Nanobody variants against an M67 family metallopeptidase

The target is an M67 family metallopeptidase from the FCB group: MAARSRGVEMFDKAIWNAMFVHAQREYPAECCGIVTEDASGVQTIHPCENIQDKLHAADPETHPRTSRTAYRMNDMHVMKIQSEAEQAGGRIVAIYHSHIDVDAYFSQEDQDAATFFGEPTYPGVVYPIIPVKNARVDVGGEKVFQWRDSSSKFEEVEIR

The starting nanobody, numbered sequentially along its chain, is: EVQLVESGGGLVQPGGSLRLSCAASGFTFSIYDMSWVRQAPGKGLEWVATILSDGSMQDYVDSVKGRFTISRDNAKKSLYLQMNSLRAEDTAVYYCAKRYYYGAPGGLGYRGQGTLVTVSS

Co-folded model of the target and the binder:
């Protein structure tokens, strides 16, 4: 049985550890990445480049935030990950990122970015947020968010 | 204010062609990736194609590969979709869309009013 948000292990321990390692390595930049799950329930992490600093450098008026407070993936890379997962009978199950020197929360900007004209871009996908404080992952401070049809927004869900 | 205005839709027979246009204003068009999305009657939104800000790479949903071509003209702040070999299942309202500035991939919150494409014999 694949990991799910409702009272079962959401991700293998190795997947969580890989997220934490990625988040710590990128500090003081936000990290970002994707978890896929194949038809057998085997999970794979895909660390992704945060291109936010490149966007900031190219046009700081339009992109005033840097990778310290924002992230942006290369959309074509994401589409490739999704396509390859689907061709193997799997799917994206998580899109994760880190927060730098602040707690995990899912801001209105996170809500908007995770929607496609007011509906979840990836129905059923969860969004883990991993706080990194003073260059160290805040273990136990991570939170996971998922779309709730009843409230039409992303809400925190139980990790265990 | 971000504005996106789609045009070029219409009624066309199967096997026909249409060229959609999108005029953009209110943001620096040349630095944003742009997409076409569509909504068939009674269905959800479907991603169709994306083109990078500099036009260097494009990708398409499998059902339109080889038939549709996305392009852009940054000097004219315009996005295009050339649709060839149209099929009944391509019937939809087509929207051009701009990515959100930050956050999760595929978030496309800015769109125009859309342009209707009807493929019918």
């Amino acid at each position: 049985m694949a990991a799910r948000s409702r009272g079962v292990e959401m991700f293998d321990k190795a997947i969580w550890n890989a997220m934490f390692v990625h988040a710590q390595r990128e500090y003081p930049a936000e990290c970002c990445g994707i978890v896929t799950e194949d038809a057998s329930g085997v999970q794979t992490i895909h660390p992704c480049e945060n291109i936010q600093d490149k966007l900031h450098a190219a046009d700081p008026e339009t992109h005033p935030r840097t990778s310290r407070t924002a992230y942006r993936m290369n959309d074509m890379h994401v589409m490739k990950i999704q396509s390859e997962a689907e061709q193997a009978g799997g799917r994206i199950v998580a899109i994760y990122h880190s927060h730098i020197d602040v707690d995990a929360y899912f801001s209105q900007e996170d809500q908007d970015a995770a929607t496609f004209f007011g509906e979840p871009t990836y129905p059923g996908v969860v969004y883990p947020i991993i706080p990194v404080k003073n260059a160290r992952v805040d273990v136990g401070g991570e939170k996971v968010f998922q779309w709730r049809d009843s409230s039409s927004k992303f809400e925190e869900v139980e990790i265990r | 204010e971000v504005q996106l205005v789609e045009s070029g839709g219409g009624l066309v027979q199967p096997g026909g062609s249409l060229r959609l246009s999108c005029a953009a204003s209110g943001f620096t068009f040349s630095i944003y990736d742009m997409s076409w999305v569509r909504q068939a009657p009674g269905k959800g939104l479907e991603w169709v194609a994306t083109i990078l800000s500099d036009g260097s790479m494009q990708d398409y949903v499998d059902s339109v590969k080889g038939r549709f071509t996305i392009s852009r003209d940054n000097a004219k702040k315009s996005l295009y979709l050339q649709m060839n070999s149209l099929r009944a299942e391509d019937t939809a309202v087509y929207y051009c869309a701009k990515r959100y500035y930050y956050g999760a991939p595929g978030g496309l919150g800015y769109r125009g009013q859309g342009t209707l494409v009807t493929v019918s014999s």

Nothing here has been measured, and every structure and effect on binding is a model's prediction.

In the binder's CDR3, Y100 rests against target D112 and A113, Y101 against target T62, and Y102 against target Q52, R65 and A70. Would a variant with Y100→R, Y101→G and Y102→L be preferred over the starting design, which is the first reference?

Prediction: No, the reference is expected to bind better. The variant cannot be placed reliably, but losing three aromatic rings plausibly removes much of the loop's packing surface.

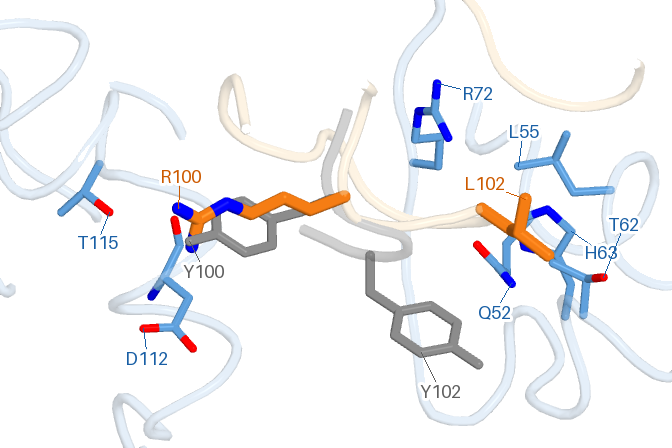
Y102→L and Y100→R on the earlier pose near target Q52, R72 and D112, with old side chains gray, new ones orange and target residues blue. Here and below, any dashes link polar atoms that lie close in one sampled model; the text goes by what most predictions agree on, which may be fewer bonds.

Binder A104 hydrogen-bonds through its backbone to target Y71 and touches target A113 and A114, while binder Y100 meets target D112 and A113. Should Y100→F with A104→Y be considered a gain-of-binding variant?

Prediction: No, it loses computed binding and has no dependable pose. Y100→F removes only a hydroxyl, so crowding at position 104 seems the likelier cause.

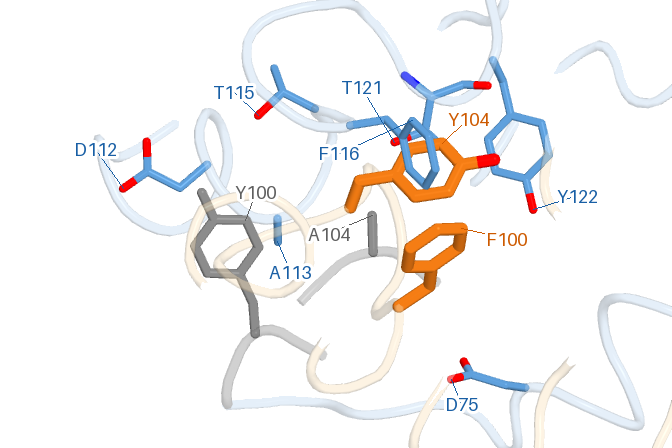
A104→Y and Y100→F on the earlier pose, near target D112, A113 and Y122.

Binder Y101 touches target T62, binder G107 grazes target A113, T115 and T121, and binder L108 lies against target F116 and F117. What do Y101→H, G107→I and L108→K do to the strength of the complex?

Prediction: They weaken it in the model, leaving the new contacts uncertain. A charged lysine probably suits the two phenylalanines less well than leucine does.

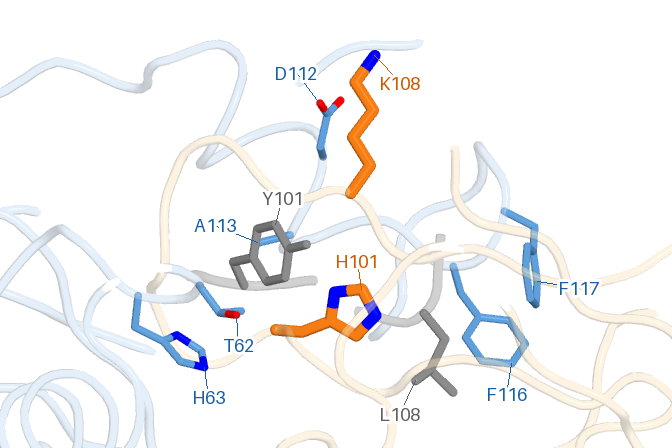
Y101→H and L108→K on the earlier pose, near target T62, F116 and F117.

Binder I31, in CDR1, leans on target D59, and binder G109 just reaches target F117. Will I31→T and G109→F let the binder engage the target more strongly?

Prediction: No, it is expected to engage less strongly. There is no trustworthy pose to explain why, though a large ring may fit poorly where CDR3 has a glycine.

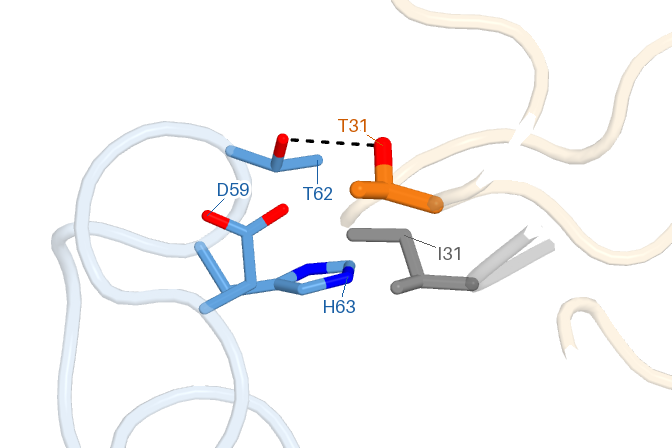
I31→T beside target D59, T62 and H63.

With binder I31 still against target D59 and binder Y101 against target T62, would a variant carrying I31→K and Y101→P be preferred over the reference?

Prediction: Yes, it is predicted to bind better and becomes the reference. K31 adds a salt bridge to target D59, and the P101 backbone hydrogen-bonds to target R72. Binder G103 also gains a backbone bond to target M73, although binder V37 and L45 lose contact with target F117. Charge pairing and a stiffer CDR3 may both contribute.

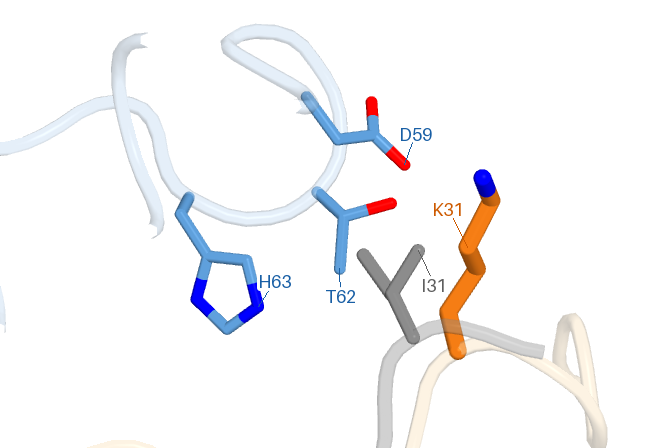
I31→K beside target D59, T62 and H63.

In CDR2, binder T50 touches target M79, and the binder's own D59 touches target M76 and M79. Binder G109 now has no stable partner. Should T50→M, D59→V and G109→D together be considered a gain-of-binding variant?

Prediction: Yes, it gains modelled binding, and all three mutations carry forward. M50 lies against target D75, V59 keeps both methionine contacts, and D109 only brushes target F117. Valine plausibly suits this nonpolar patch better than a carboxylate, though its share of the gain is unknown.

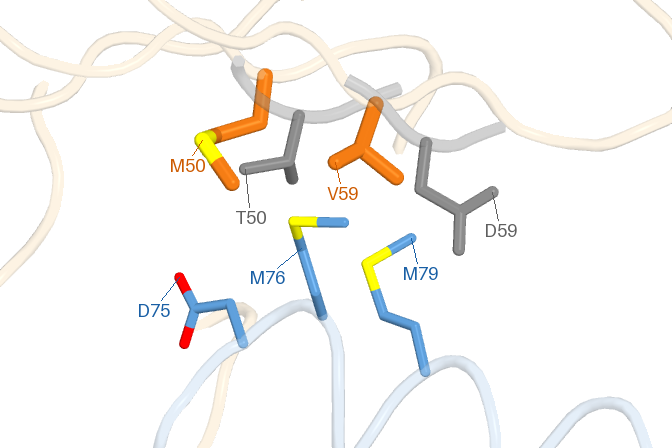
Binder D59→V and T50→M beside target D75, M76 and M79.

Binder Y102 contacts target Q52, R65, A70 and E109, and binder G103 pairs its backbone with target Y71 and M73. Binder P105 nestles against target M73, D75 and V78, with a backbone bond to target Y122. What do Y102→D, G103→E and P105→R do to the complex?

Prediction: They greatly weaken computed binding, and no reliable pose emerges. Three new charges probably disrupt a segment that depends on close fit and backbone shape.

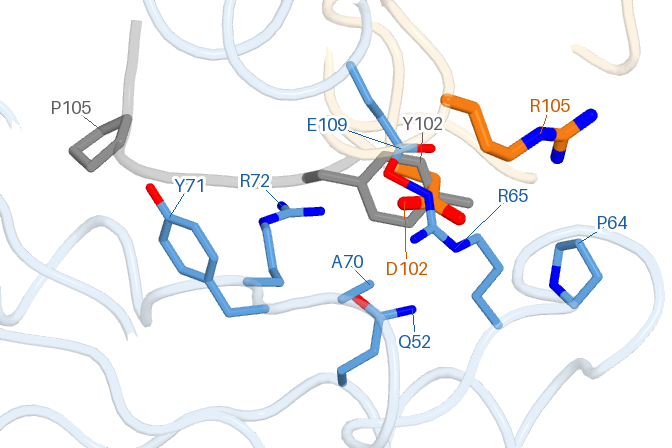
Y102→D and P105→R on the earlier pose, near target Q52, R65 and A70.

Binder M50 rests on target D75, while binder Q58 makes no lasting contact. Will M50→T and Q58→T let the binder engage more strongly?

Prediction: No, less strongly in the model. T50 has no steady partner, T58 only grazes target M76, and binder P105 loses its contact with target M73. The longer reach of methionine at position 50 may be what is missed.

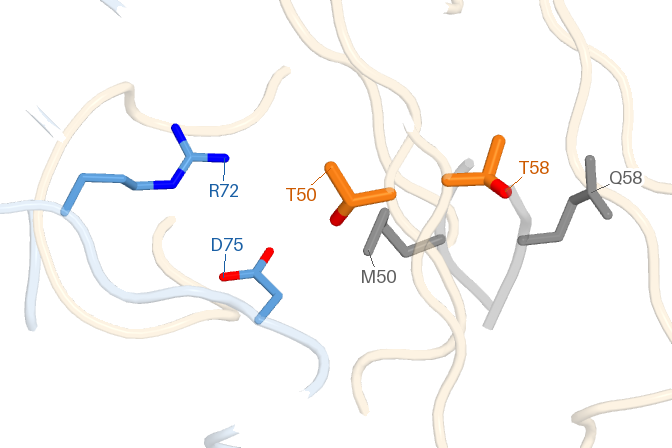
M50→T and Q58→T with target R72 and D75.

Binder D33 forms a salt bridge with target R72 but sits near the like-charged target D75. Binder Y100 covers target E109, D112 and A113, and binder L108 meets target F116 and F117. Would a variant with D33→S, Y100→D and L108→T be preferred?

Prediction: No, the reference is expected to bind far better. The variant's placement is uncertain, but aspartate at 100 would face two target acids, and threonine would offer the phenylalanines less nonpolar surface.

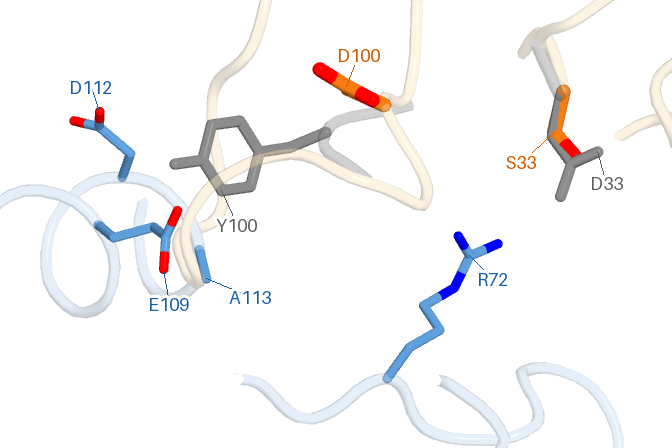
Y100→D and D33→S on the earlier pose, near target R72, E109 and D112.

Binder K31 makes a salt bridge to target D59 and, like binder Y32, touches target T62. Binder Q58 has no regular partner. Should K31→N, Y32→F and Q58→T count as a gain-of-binding variant?

Prediction: Yes, it gains predicted binding and becomes the reference. N31 hydrogen-bonds to target D59, F32 stays on target T62, and T58 makes no steady contact. Binder L52 and M57 gain contact with target M79, and binder W47 trades that methionine for target F116. The salt bridges from binder positions 31 and 33 both disappear, so rearranged packing may outweigh them.

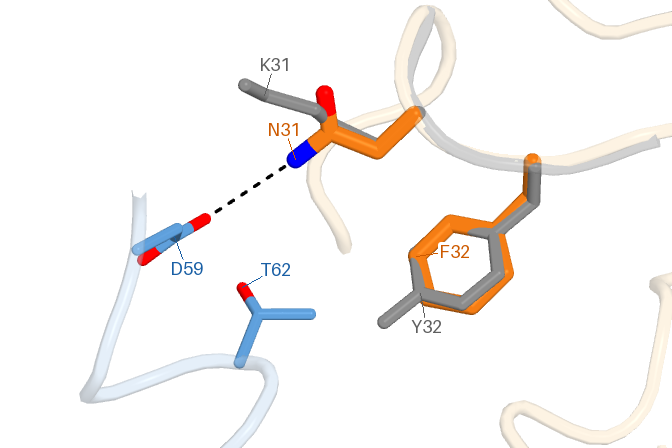
K31→N and Y32→F near target D59 and T62, with the old binder laid onto the new pose.

Binder D33 remains near target D75, binder Y100 lies on target D112 and A113, and the binder's P101 backbone bonds to target R72. What do D33→S, Y100→R and P101→G do to the strength of the complex?

Prediction: They are computed to weaken it greatly. S33 hydrogen-bonds to target D75 and R100 to target R72 and D112, while G101 makes only glancing contacts. The new bonds do not explain the loss. A looser CDR3 might, since binder G103 loses its backbone bond to target M73.

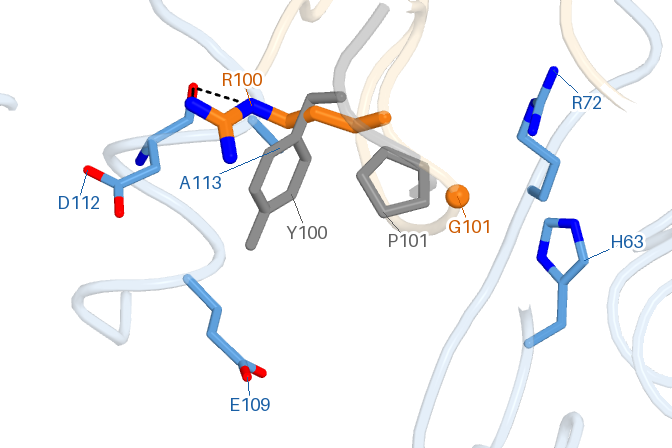
Y100→R and P101→G near target R72, D112 and A113.

Binder L52 sits against target M76 and M79, and binder S56 skims M76. Binder L108 touches target F116 and F117 and shares a backbone bond with target T115. Will L52→K, S56→T and L108→D let the binder engage more strongly?

Prediction: No, far less strongly in the model. K52 and T56 have no stable contacts, while D108 stays against the phenylalanines. Replacing leucines with charges at two hydrophobic patches is the likely cost.

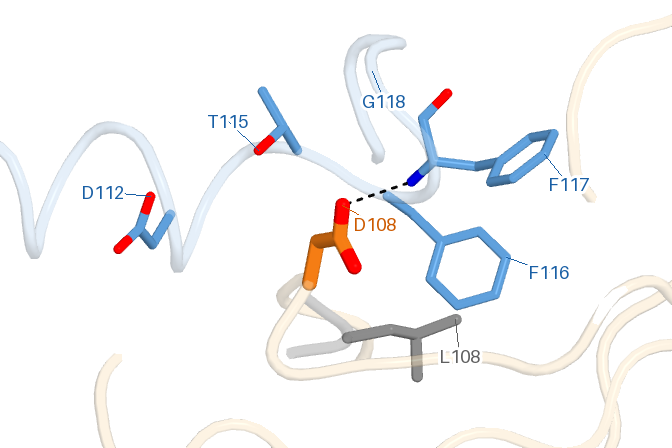
L108→D beside target T115, F116 and F117.

Binder F32 touches target T62, binder G107 lightly meets target D112, A113, T115 and T121, and binder L108 contacts target T115, F116 and F117. Would a variant with F32→E, G107→D and L108→Y be preferred?

Prediction: No, the reference is predicted to bind far better. E32 scarcely reaches target T62, and Y108 packs against only F116 of the target pair. D107 touches target A113 and hydrogen-bonds to target T121, which apparently cannot repay the lost packing.

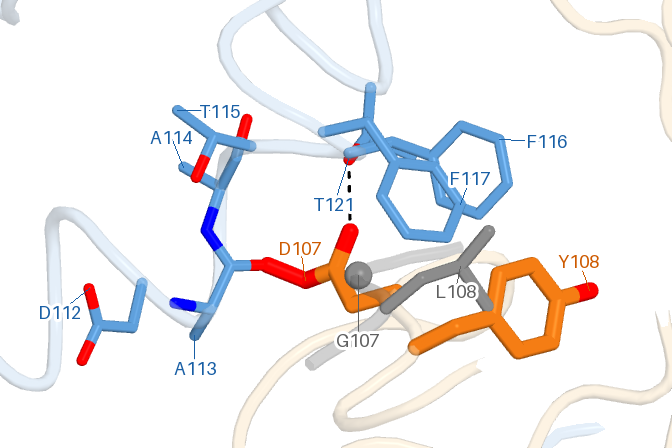
G107→D and L108→Y near target A113, F116, F117 and T121.

Binder S53 has no steady partner, binder Y100 covers target D112 and A113, and binder Y102 covers target Q52, R65 and A70. Should S53→P, Y100→R and Y102→E be considered a gain-of-binding variant?

Prediction: No, it loses computed binding. P53 remains unengaged, R100 keeps the tyrosine's partners, and E102 forms a salt bridge with target R65 but approaches the acidic target E109. The pose shifts, and binder L52 and M57 leave target M79. Repulsion and lost aromatic surface may offset the new charge pair.

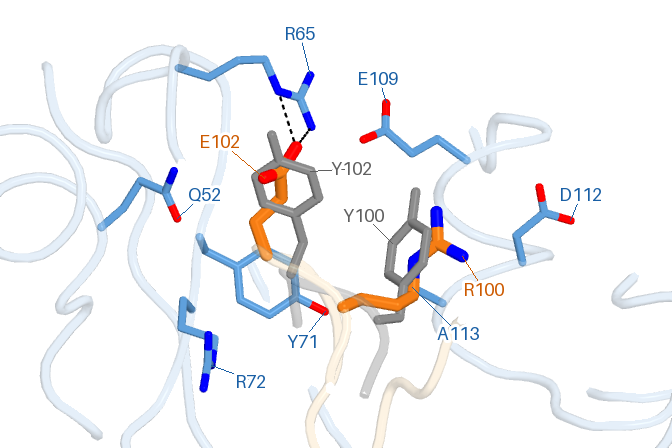
Y102→E and Y100→R near target R65, E109 and D112.

Binder D33 lies near target D75, which forms a salt bridge with binder R99. R99 also presses against target R72 despite their like charges, and binder G103 bonds to the backbones of target Y71 and M73. What do D33→Y, R99→Y and G103→M do to the complex?

Prediction: They are expected to weaken it greatly, with no credible pose. Losing the salt bridge and crowding the paired backbones are both plausible causes.

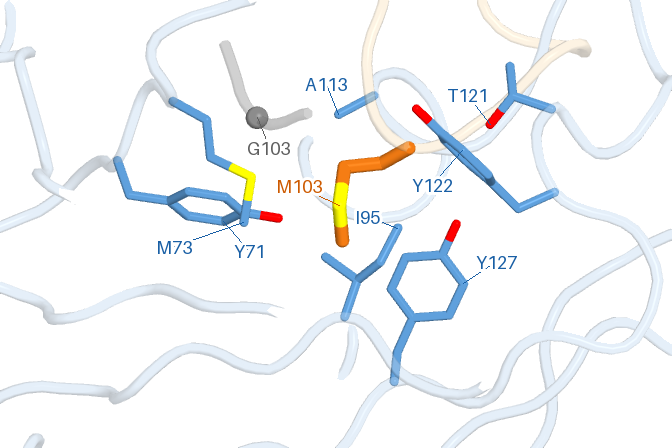
G103→M on the earlier pose, near target Y71, M73 and I95.

The backbones of binder P101 and P105 bond to target R72 and Y122, respectively. P105 also touches target D75 and V78, and binder Y110 brushes target F117. Will P101→E, P105→V and Y110→A let the binder engage more strongly?

Prediction: No, modelled binding is far weaker. E101 keeps its bond, V105 meets target D75, V78 and M79 without bonding to Y122, and A110 grazes target F116 and F117. Binder L108 loses its bond to target T115, suggesting that the prolines help hold CDR3 in shape.

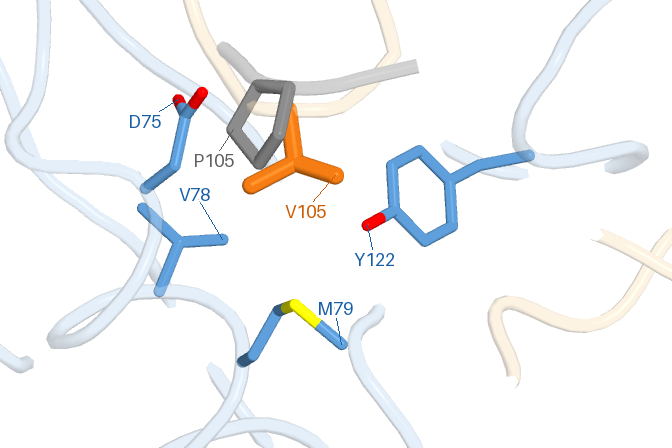
P105→V among target D75, V78, M79 and Y122.

Binder S56 only skims target M76, whereas binder L108 bonds to target T115 and rests on target F116 and F117. Would a variant with S56→M and L108→K be preferred?

Prediction: No, the reference is expected to bind far better, and the variant cannot be placed with confidence. Lysine beside the aromatic pair is the main suspect, since every variant replacing L108 fares worse, although none changes it alone.

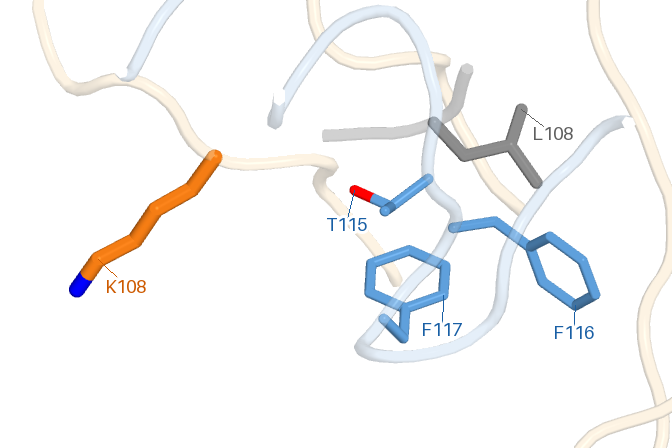
L108→K on the earlier pose, beside target T115, F116 and F117.

The best design overall carries I31→N, Y32→F, T50→M, Q58→T, D59→V, Y101→P and G109→D. It has a confidently modelled interface and is predicted to bind far better than the start: EVQLVESGGGLVQPGGSLRLSCAASGFTFSNFDMSWVRQAPGKGLEWVAMILSDGSMTVYVDSVKGRFTISRDNAKKSLYLQMNSLRAEDTAVYYCAKRYPYGAPGGLDYRGQGTLVTVSS

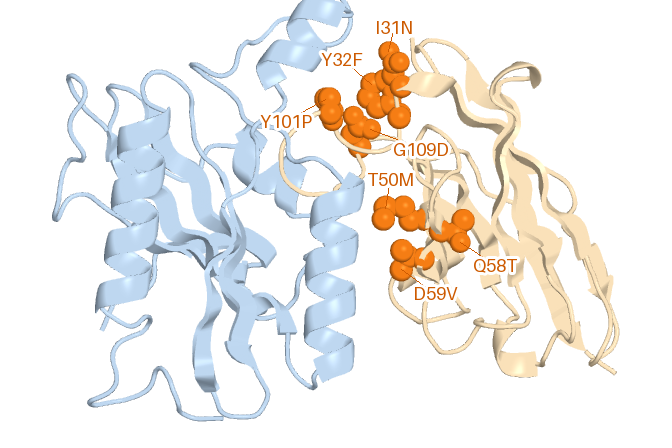
The final complex, with the target pale blue, the binder pale orange and side chains that differ from the start as orange spheres.

The predictions favor a CDR3 that bonds to this target through its backbone, with proline at binder positions 101 and 105, glycine at 103 and small residues at 104 and 107. Around these, they favor binder R99 paired with target D75, and tyrosines at binder 100 and 102. In CDR1, the preferred combination is a hydrogen-bonding residue at 31 facing target D59 and an aromatic one at 32 on target T62.

They also favor nonpolar cover for two target patches: binder M50, L52, M57 and V59 over target M76 and M79, and binder L108 with framework V37, L45 and W47 over target F116 and F117. Because the mutations come in groups, each preference is an inference. The changes to avoid, by these predictions, are charges at binder 52 or 108, acids in place of the tyrosines at 100 and 102, bulk at the small CDR3 positions, and loss of the loop's prolines.